A cysteine lies on a β-strand of the target, a lipoprotein from Deinococcus, in a site that mixes nonpolar side chains with lysines, glutamates and an arginine. The 63-residue minibinder meets this site with its first strand and first helix.

Target sequence: MKKSLFLASIVLLLTGCAENNAPTAKPEISLSAGRVTVVSGASEVTTEINLTRRNGHAEEVTLSVSGMPQGMCAVFEKSVLSASETVAKLRLKAINVPSQLYKLTVTADSPSAKTSTTLEVIVNIAD

Starting binder: SLQYSFAGADPDMYEWFVEVARDLGEPRDDVLRNMREGFADLYDGDEAAIDASMAEFERVLDQ

Modelled complex:
Amino acid sequence: MKKSLFLASIVLLLTGCAENNAPTAKPEISLSAGRVTVVSGASEVTTEINLTRRNGHAEEVTLSVSGMPQGMCAVFEKSVLSASETVAKLRLKAINVPSQLYKLTVTADSPSAKTSTTLEVIVNIAD
Amino acid sequence: SLQYSFAGADPDMYEWFVEVARDLGEPRDDVLRNMREGFADLYDGDEAAIDASMAEFERVLDQ
């Protein structure tokens, strides 16, 4: 039996395995934000926003936050995350903001994928 | 680069944004550009309102 027939069989098996490992979905991103407490009229707080990249997502991601009440202020220390970055720091301060739970929307945007999550901000009043 | 987000213009807010920018060593030109983007979003592109608030912010930045 010729050796070349045996090699052809091996090649078929390897080709089949490679196809089984191919990505089956588009690049995806998701955000994780937690719950943070800030005291109105007091020091700022810092919270981390976590980005998860899936299916080979490696694009630059732009972060934003919305839904803040009057007197709530936010700064992303870095609002644009490069391909190797998955964590952003958000500084929050409340100035004359009524005491309640506020639900803010954090959005991550890139050419191939966009996602949003909720950041819960509990505002307490300093006595 | 920093991104400023806020729901209204308040002078006490400007002092805090300036403190954050100084703490992180953000260059002045970047601070002004990023703050102008925040006002543009707040005022829905009203250039007169943006310019007025930028002038007040620059006064605080330069104190």
């Amino acid at each position: 039996m010729k050796k070349s027939l045996f090699l052809a069989s091996i090649v078929l098996l390897l080709t089949g395995c490679a196809e089984n490992n191919a990505p089956t979905a588009k690049p995806e991103i998701s955000l994780s934000a937690g719950r943070v407490t800030v005291v109105s009229g007091a020091s700022e707080v810092t919270t981390e926003i976590n980005l998860t990249r899936r299916n080979g997502h490696a694009e630059e991601v732009t972060l934003s936050v919305s839904g803040m009440p009057q007197g709530m202020c936010a700064v992303f220390e870095k609002s644009v995350l490069s391909a190797s970055e998955t964590v952003a720091k958000l500084r929050l301060k409340a100035i004359n903001v009524p005491s309640q739970l506020y639900k803010l929307t954090v959005t991550a945007d890139s050419p191939s994928a966009k996602t949003s999550t909720t950041l819960e901000v509990i505002v307490n009043i300093a006595d | 680069s920093l991104q400023y987000s806020f729901a209204g213009a308040d002078p006490d807010m400007y002092e805090w944004f300036v403190e954050v920018a100084r703490d992180l060593g953000e260059p002045r030109d970047d601070v002004l550009r990023n703050m102008r983007e925040g006002f543009a979003d707040l005022y829905d592109g009203d250039e007169a309102a943006i310019d007025a608030s930028m002038a007040e912010f620059e006064r605080v930045l330069d104190q």

All structures and binding outcomes here are computed, and none is measured. Each design modifies the current lead and replaces it only if predicted to bind better. Spelled-out residues belong to the binder, and three-letter names to the target unless marked otherwise.

The first design changes valine 20 to isoleucine, where the helix rests against Val75 and Arg91. Of the two, the current lead is the better predicted binder. Isoleucine keeps both contacts, but the salt bridge from the binder's Asp23 to Arg91 disappears, perhaps because the extra carbon crowds the arginine.

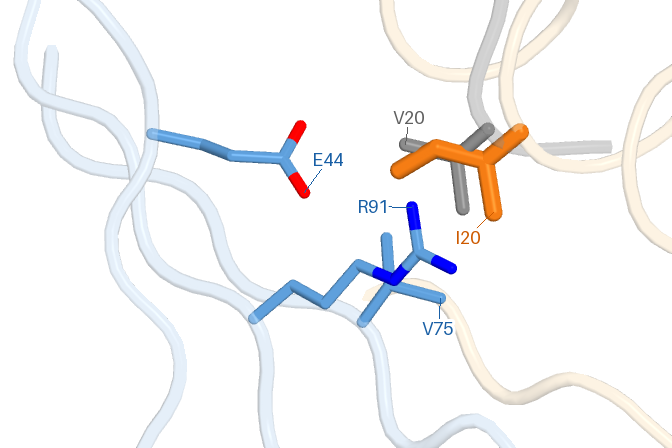
Valine 20 to isoleucine near Val75 and Arg91, with the old side chain gray, the new one orange and target residues blue. These views use one predicted model apiece and draw its polar contacts as dashes; the text counts only contacts that most of the models share.

Next is glutamine 3 to asparagine. This strand residue hydrogen-bonds to the Leu63 backbone, pairs backbone to backbone with Phe76, and lies against Phe76 and Ser79. The mutation shifts predicted binding sharply for the worse. Strand pairing survives, but the Leu63 bond and Phe76 packing do not, suggesting that asparagine is too short.

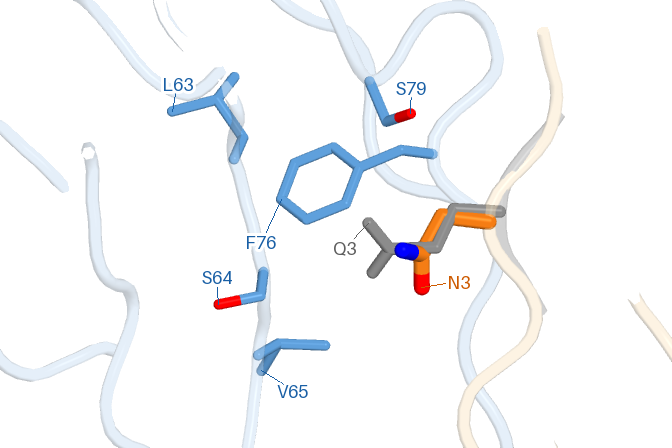
Glutamine 3 to asparagine near Leu63, Phe76 and Ser79.

Aspartate 12 to glutamate alters a helix residue touching Ile95. This binder is expected to stick better and becomes the current lead. Ile95 remains the only partner. An extra methylene may suit that nonpolar neighbor, and glutamate generally favors helices more than aspartate does.

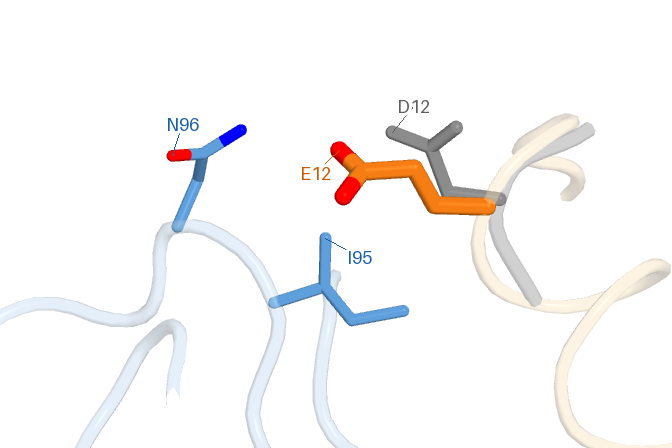
Aspartate 12 to glutamate near Ile95 and Asn96.

Serine 5, whose backbone pairs with Ala74, goes to alanine. This strand mutation weakens modelled binding. Alanine keeps the pairing and adds contact with Met68, so the contacts do not explain the loss.

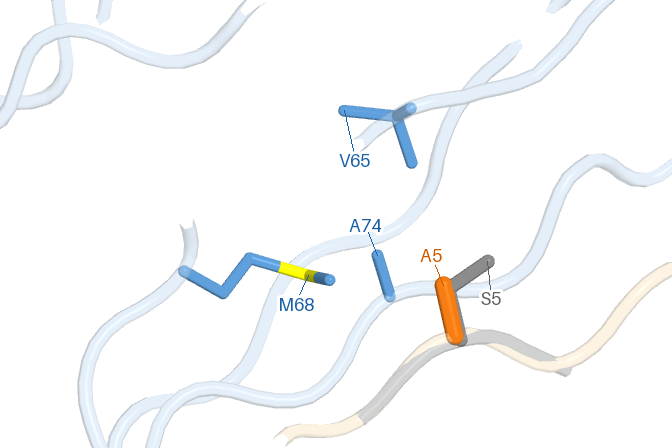
Serine 5 to alanine near Val65, Met68 and Ala74.

Aspartate 41 to glutamate falls in the second helix, with no lasting target contact. Binding is predicted to stay about the same, and the lead stands. Glutamate also finds no partner, which probably accounts for the indifference.

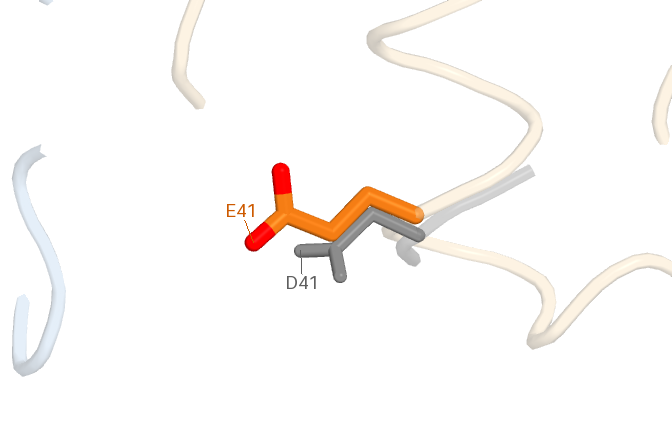
Aspartate 41 to glutamate, with no target residue close enough to draw.

One design combines tyrosine 4 to proline, alanine 7 to leucine and glutamate 12 to tyrosine. The originals respectively contact Val75, skim the Met68 loop and touch Ile95. Predicted engagement fades greatly. Leucine meets Met68 and tyrosine meets Ile95, but proline only grazes Ala74, and glutamine 3 loses both hydrogen bonds. Proline, lacking a backbone NH, may disrupt the strand, though its effect is not isolated.

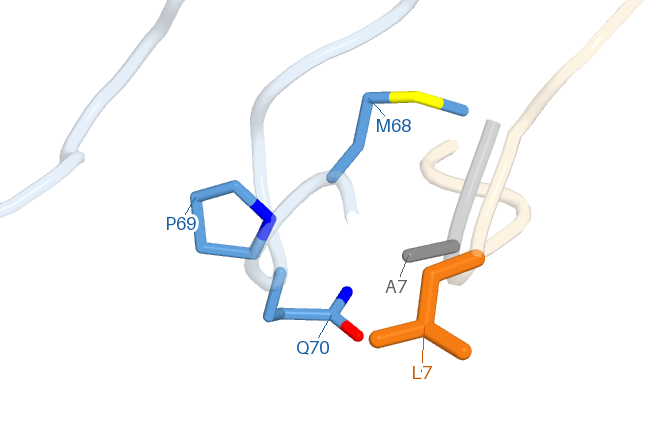
Alanine 7 to leucine near Met68, Pro69 and Gln70.

Serine 1 to aspartate, serine 5 to valine and phenylalanine 6 to methionine come together. Serine 1 brushes the stretch from Phe76 to Ser79, serine 5 pairs with Ala74, and phenylalanine 6 skims Met68 and Met72. Between variant and lead, the prediction favors the variant, which takes over. Valine adds packing against Val65, Met68 and Ala74, methionine reaches Cys73, and aspartate stays peripheral. Broader nonpolar contact plausibly outweighs the loss of glutamine 3's bond to Leu63, but no single mutation can claim the gain.

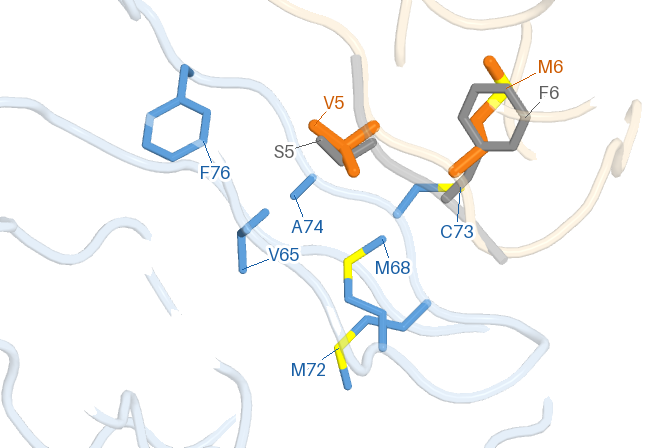
Serine 5 to valine and phenylalanine 6 to methionine near Val65, Met68, Cys73 and Ala74.

The next design makes methionine 6 to phenylalanine, glutamate 12 to aspartate and phenylalanine 17 to leucine. Methionine touches Cys73, glutamate now only brushes Ile95 and Asn96, and phenylalanine 17, on the helix, covers Cys73 and Val75. Together they shift computed binding very unfavorably. Position 6 keeps Cys73 and aspartate grazes Ile95, while leucine leaves Cys73 and hardly reaches Val75. Thinner helix packing may contribute.

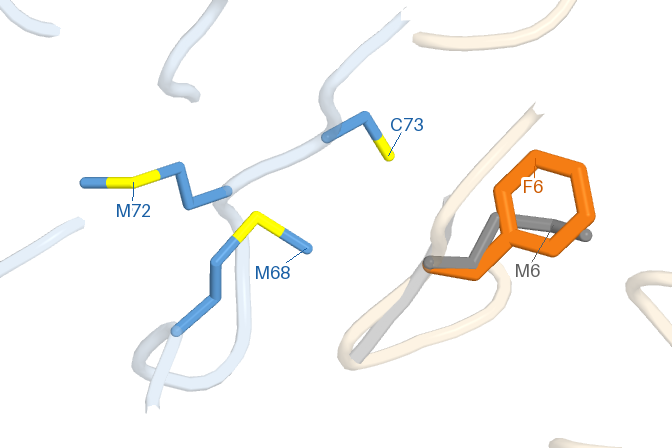
Methionine 6 to phenylalanine near Met68, Met72 and Cys73.

Phenylalanine 17 to lysine replaces the ring over Cys73 and Val75. This binder is predicted to stick far worse than the current lead. Lysine retains only Cys73, and binder positions 3, 6 and 20 each lose a contact. A charge is probably costly on this nonpolar patch.

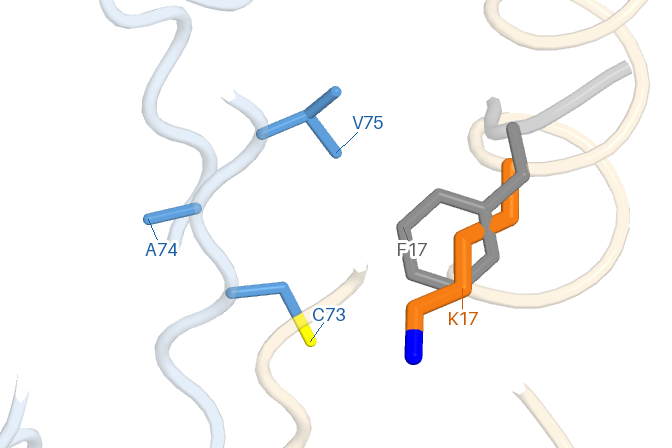
Phenylalanine 17 to lysine near Cys73 and Val75.

Glutamate 12 to valine, phenylalanine 17 to isoleucine and aspartate 23 to asparagine alter the residues that brush Ile95, cover Cys73 and Val75, and form the Arg91 salt bridge. These helix mutations greatly weaken modelled binding. Valine meets Ile95 and isoleucine keeps Cys73, but neutral asparagine has no steady partner. The missing salt bridge is one possible cause.

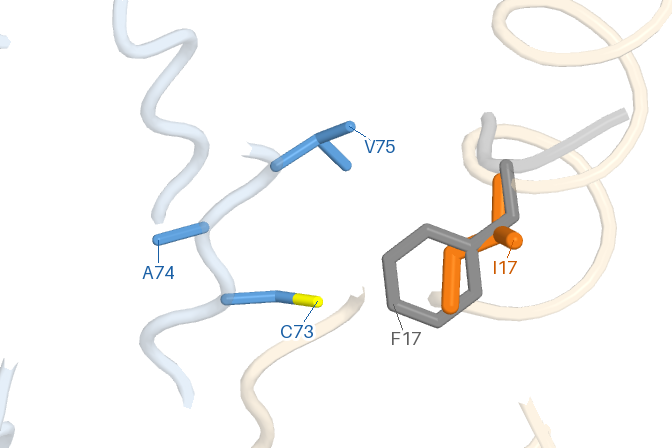
Phenylalanine 17 to isoleucine near Cys73 and Val75.

Phenylalanine 17 to leucine now appears alone, again replacing the ring on Cys73 and Val75. It is predicted to weaken binding. Leucine grazes only Val75, and the binder's Val5 and Trp16 both lose packing against Ala74. Being hydrophobic is apparently not enough without the shape to reach Cys73.

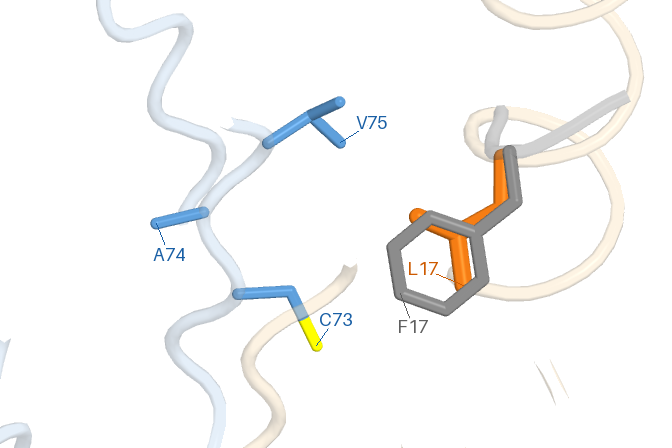
Phenylalanine 17 to leucine near Cys73, Ala74 and Val75.

Valine 20 to phenylalanine changes the residue against Val75 and Arg91. Expected engagement drops steeply. The variant cannot be placed reliably on the target, so its contacts are unknown. Taken with isoleucine, this suggests little room beyond valine.

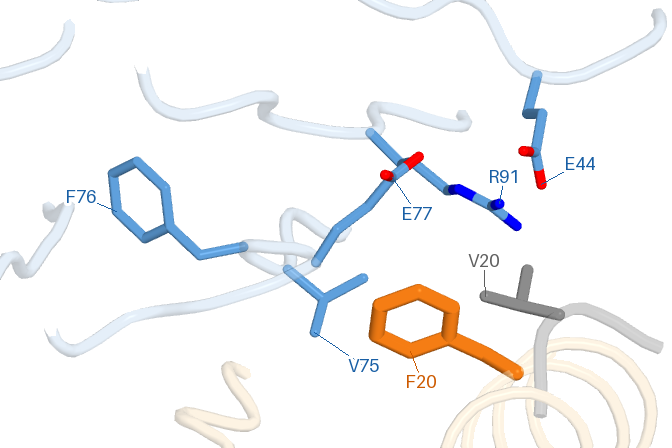
Valine 20 to phenylalanine near Val75, Glu77 and Arg91.

Leucine 2 to isoleucine affects a loop residue just before the strand, touching Val75. Of the pair, the variant is the better predicted binder and becomes the current lead. Isoleucine lies against Glu77 instead, aspartate 1 gains hydrogen bonds to Ser79, and glutamine 3 recovers Leu63, although methionines 6 and 13 shed contacts. β-branching may favor an extended backbone that seats the terminus better.

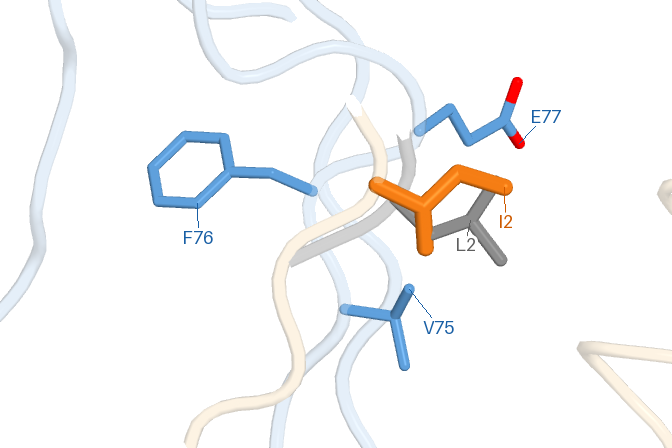
Leucine 2 to isoleucine near Val75, Phe76 and Glu77.

Alanine 7 to leucine is made by itself, in the loop where alanine now rests on Met68. It moves predicted binding strongly in the unfavorable direction. Leucine merely skims Met68, Gln70 and Gly71, while glutamine 3 loses Leu63 and Ser79, and valine 5 loses Val65. The added bulk may displace the strand.

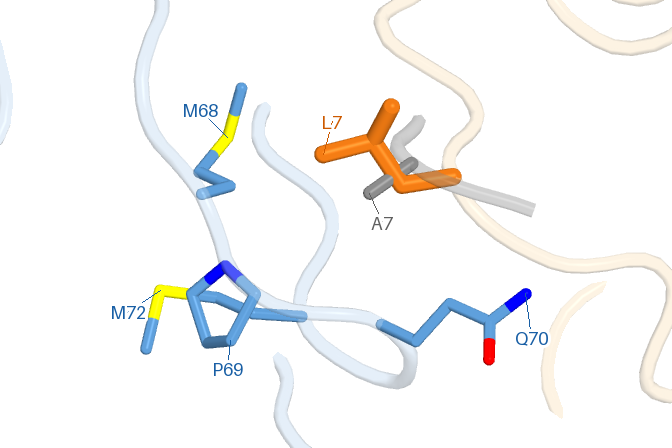
Alanine 7 to leucine near Met68, Gln70 and Met72.

Another design joins tyrosine 4 to valine, valine 5 to isoleucine and leucine 24 to valine. The originals contact, in turn, Val75, the Val65, Met68 and Ala74 cluster, and Glu77. The variant is expected to stick less well than the lead. Isoleucine adds Phe76 and position 24 keeps Glu77, but position 4 only brushes the target, and the hydrogen bonds to Ser79 and Leu63 vanish. A loosened N-terminus may be responsible.

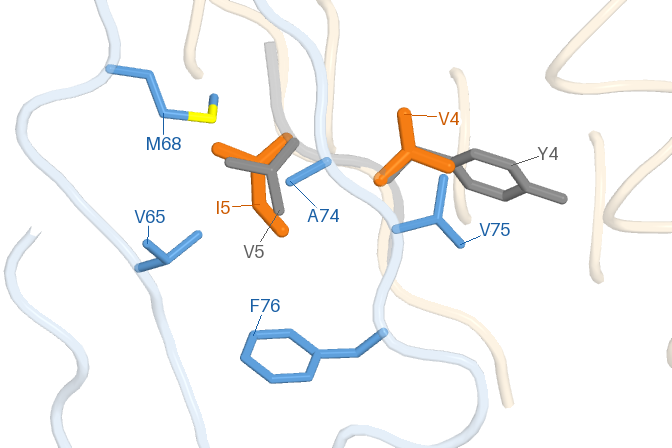
Valine 5 to isoleucine and tyrosine 4 to valine near Val65, Ala74, Val75 and Phe76.

Phenylalanine 17 to isoleucine is tested singly, at the Cys73 and Val75 patch. This helix mutation leaves computed binding about as it is, and phenylalanine stays. Isoleucine gives up Val75 but holds Cys73, and alanine 7 gains a backbone bond to Met72. Unlike leucine or lysine, it offers an uncharged contact with Cys73, which may be what matters. Its neutrality here also points to the accompanying mutations in the earlier triple, though the lead has since changed.

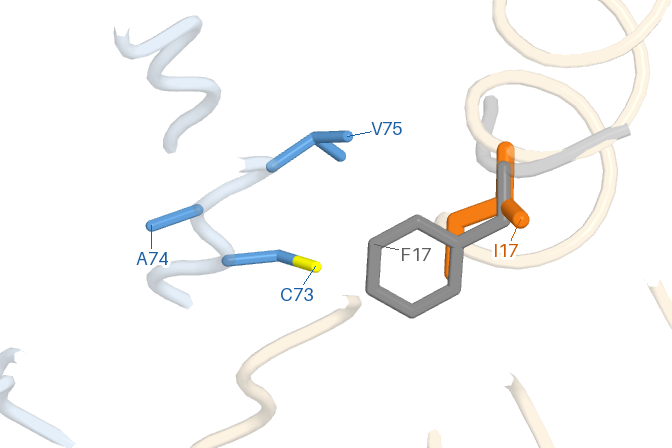
Phenylalanine 17 to isoleucine near Cys73, Ala74 and Val75.

Aspartate 1 to asparagine, glutamine 3 to aspartate and valine 5 to serine change the residues that bond to Ser79, span Leu63, Phe76 and Ser79, and fill the Val65, Met68 and Ala74 cluster. The combination is predicted to weaken binding. Asparagine preserves the Ser79 bonds, but aspartate keeps only its backbone pairing, and serine loses Val65 and Met68. Both shorter side chains probably leave target surface uncovered.

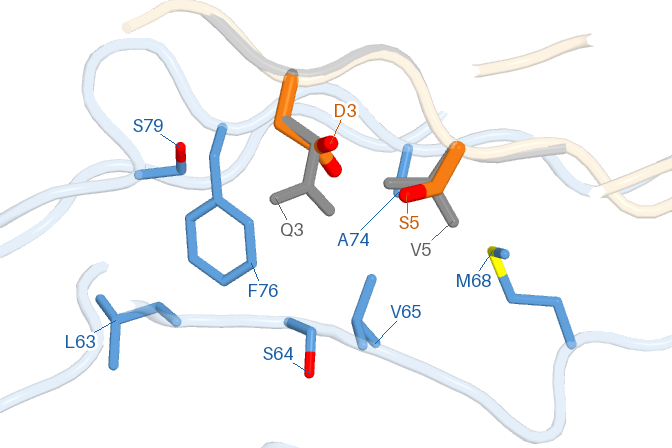
Glutamine 3 to aspartate and valine 5 to serine near Leu63, Val65, Met68 and Phe76.

The best design overall carries serine 1 to aspartate, leucine 2 to isoleucine, serine 5 to valine, phenylalanine 6 to methionine and aspartate 12 to glutamate. It is predicted to bind far better than the start, with a confidently modelled interface.

Final binder: DIQYVMAGADPEMYEWFVEVARDLGEPRDDVLRNMREGFADLYDGDEAAIDASMAEFERVLDQ

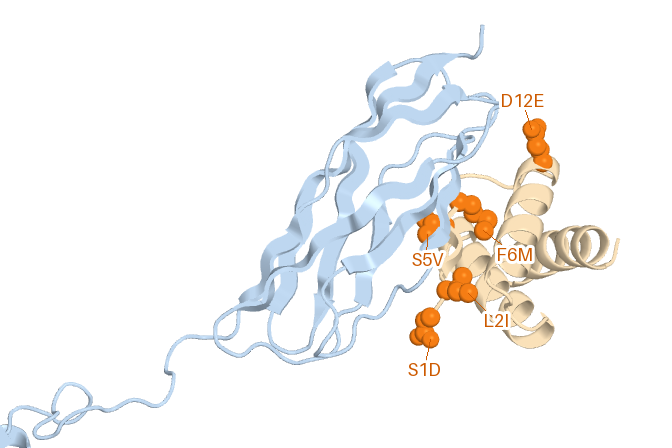
The final complex, with the target pale blue, the binder pale orange and side chains that differ from the start as orange spheres.

The predictions favor a binder strand paired with Ala74 and Phe76, with isoleucine leading in at position 2, glutamine's reach at 3 and a small residue at 7. Tyrosine 4 on Val75 and valine 5 against Val65 and Met68 also feature, though the evidence for them comes from combined mutations.

On the helix, tryptophan 16 is never varied but makes the broadest contact, hydrogen-bonding to Glu44 and lying across Cys73 to Val75 and Arg91 to Lys93. Around it, the predictions favor glutamate over aspartate at 12, phenylalanine or isoleucine against Cys73 at 17, compact valine at 20 and, less certainly, an acid at 23 for Arg91. They disfavor shortening position 3, adding bulk at 7 or 20, placing leucine or lysine at 17 and, probably, putting proline in the strand.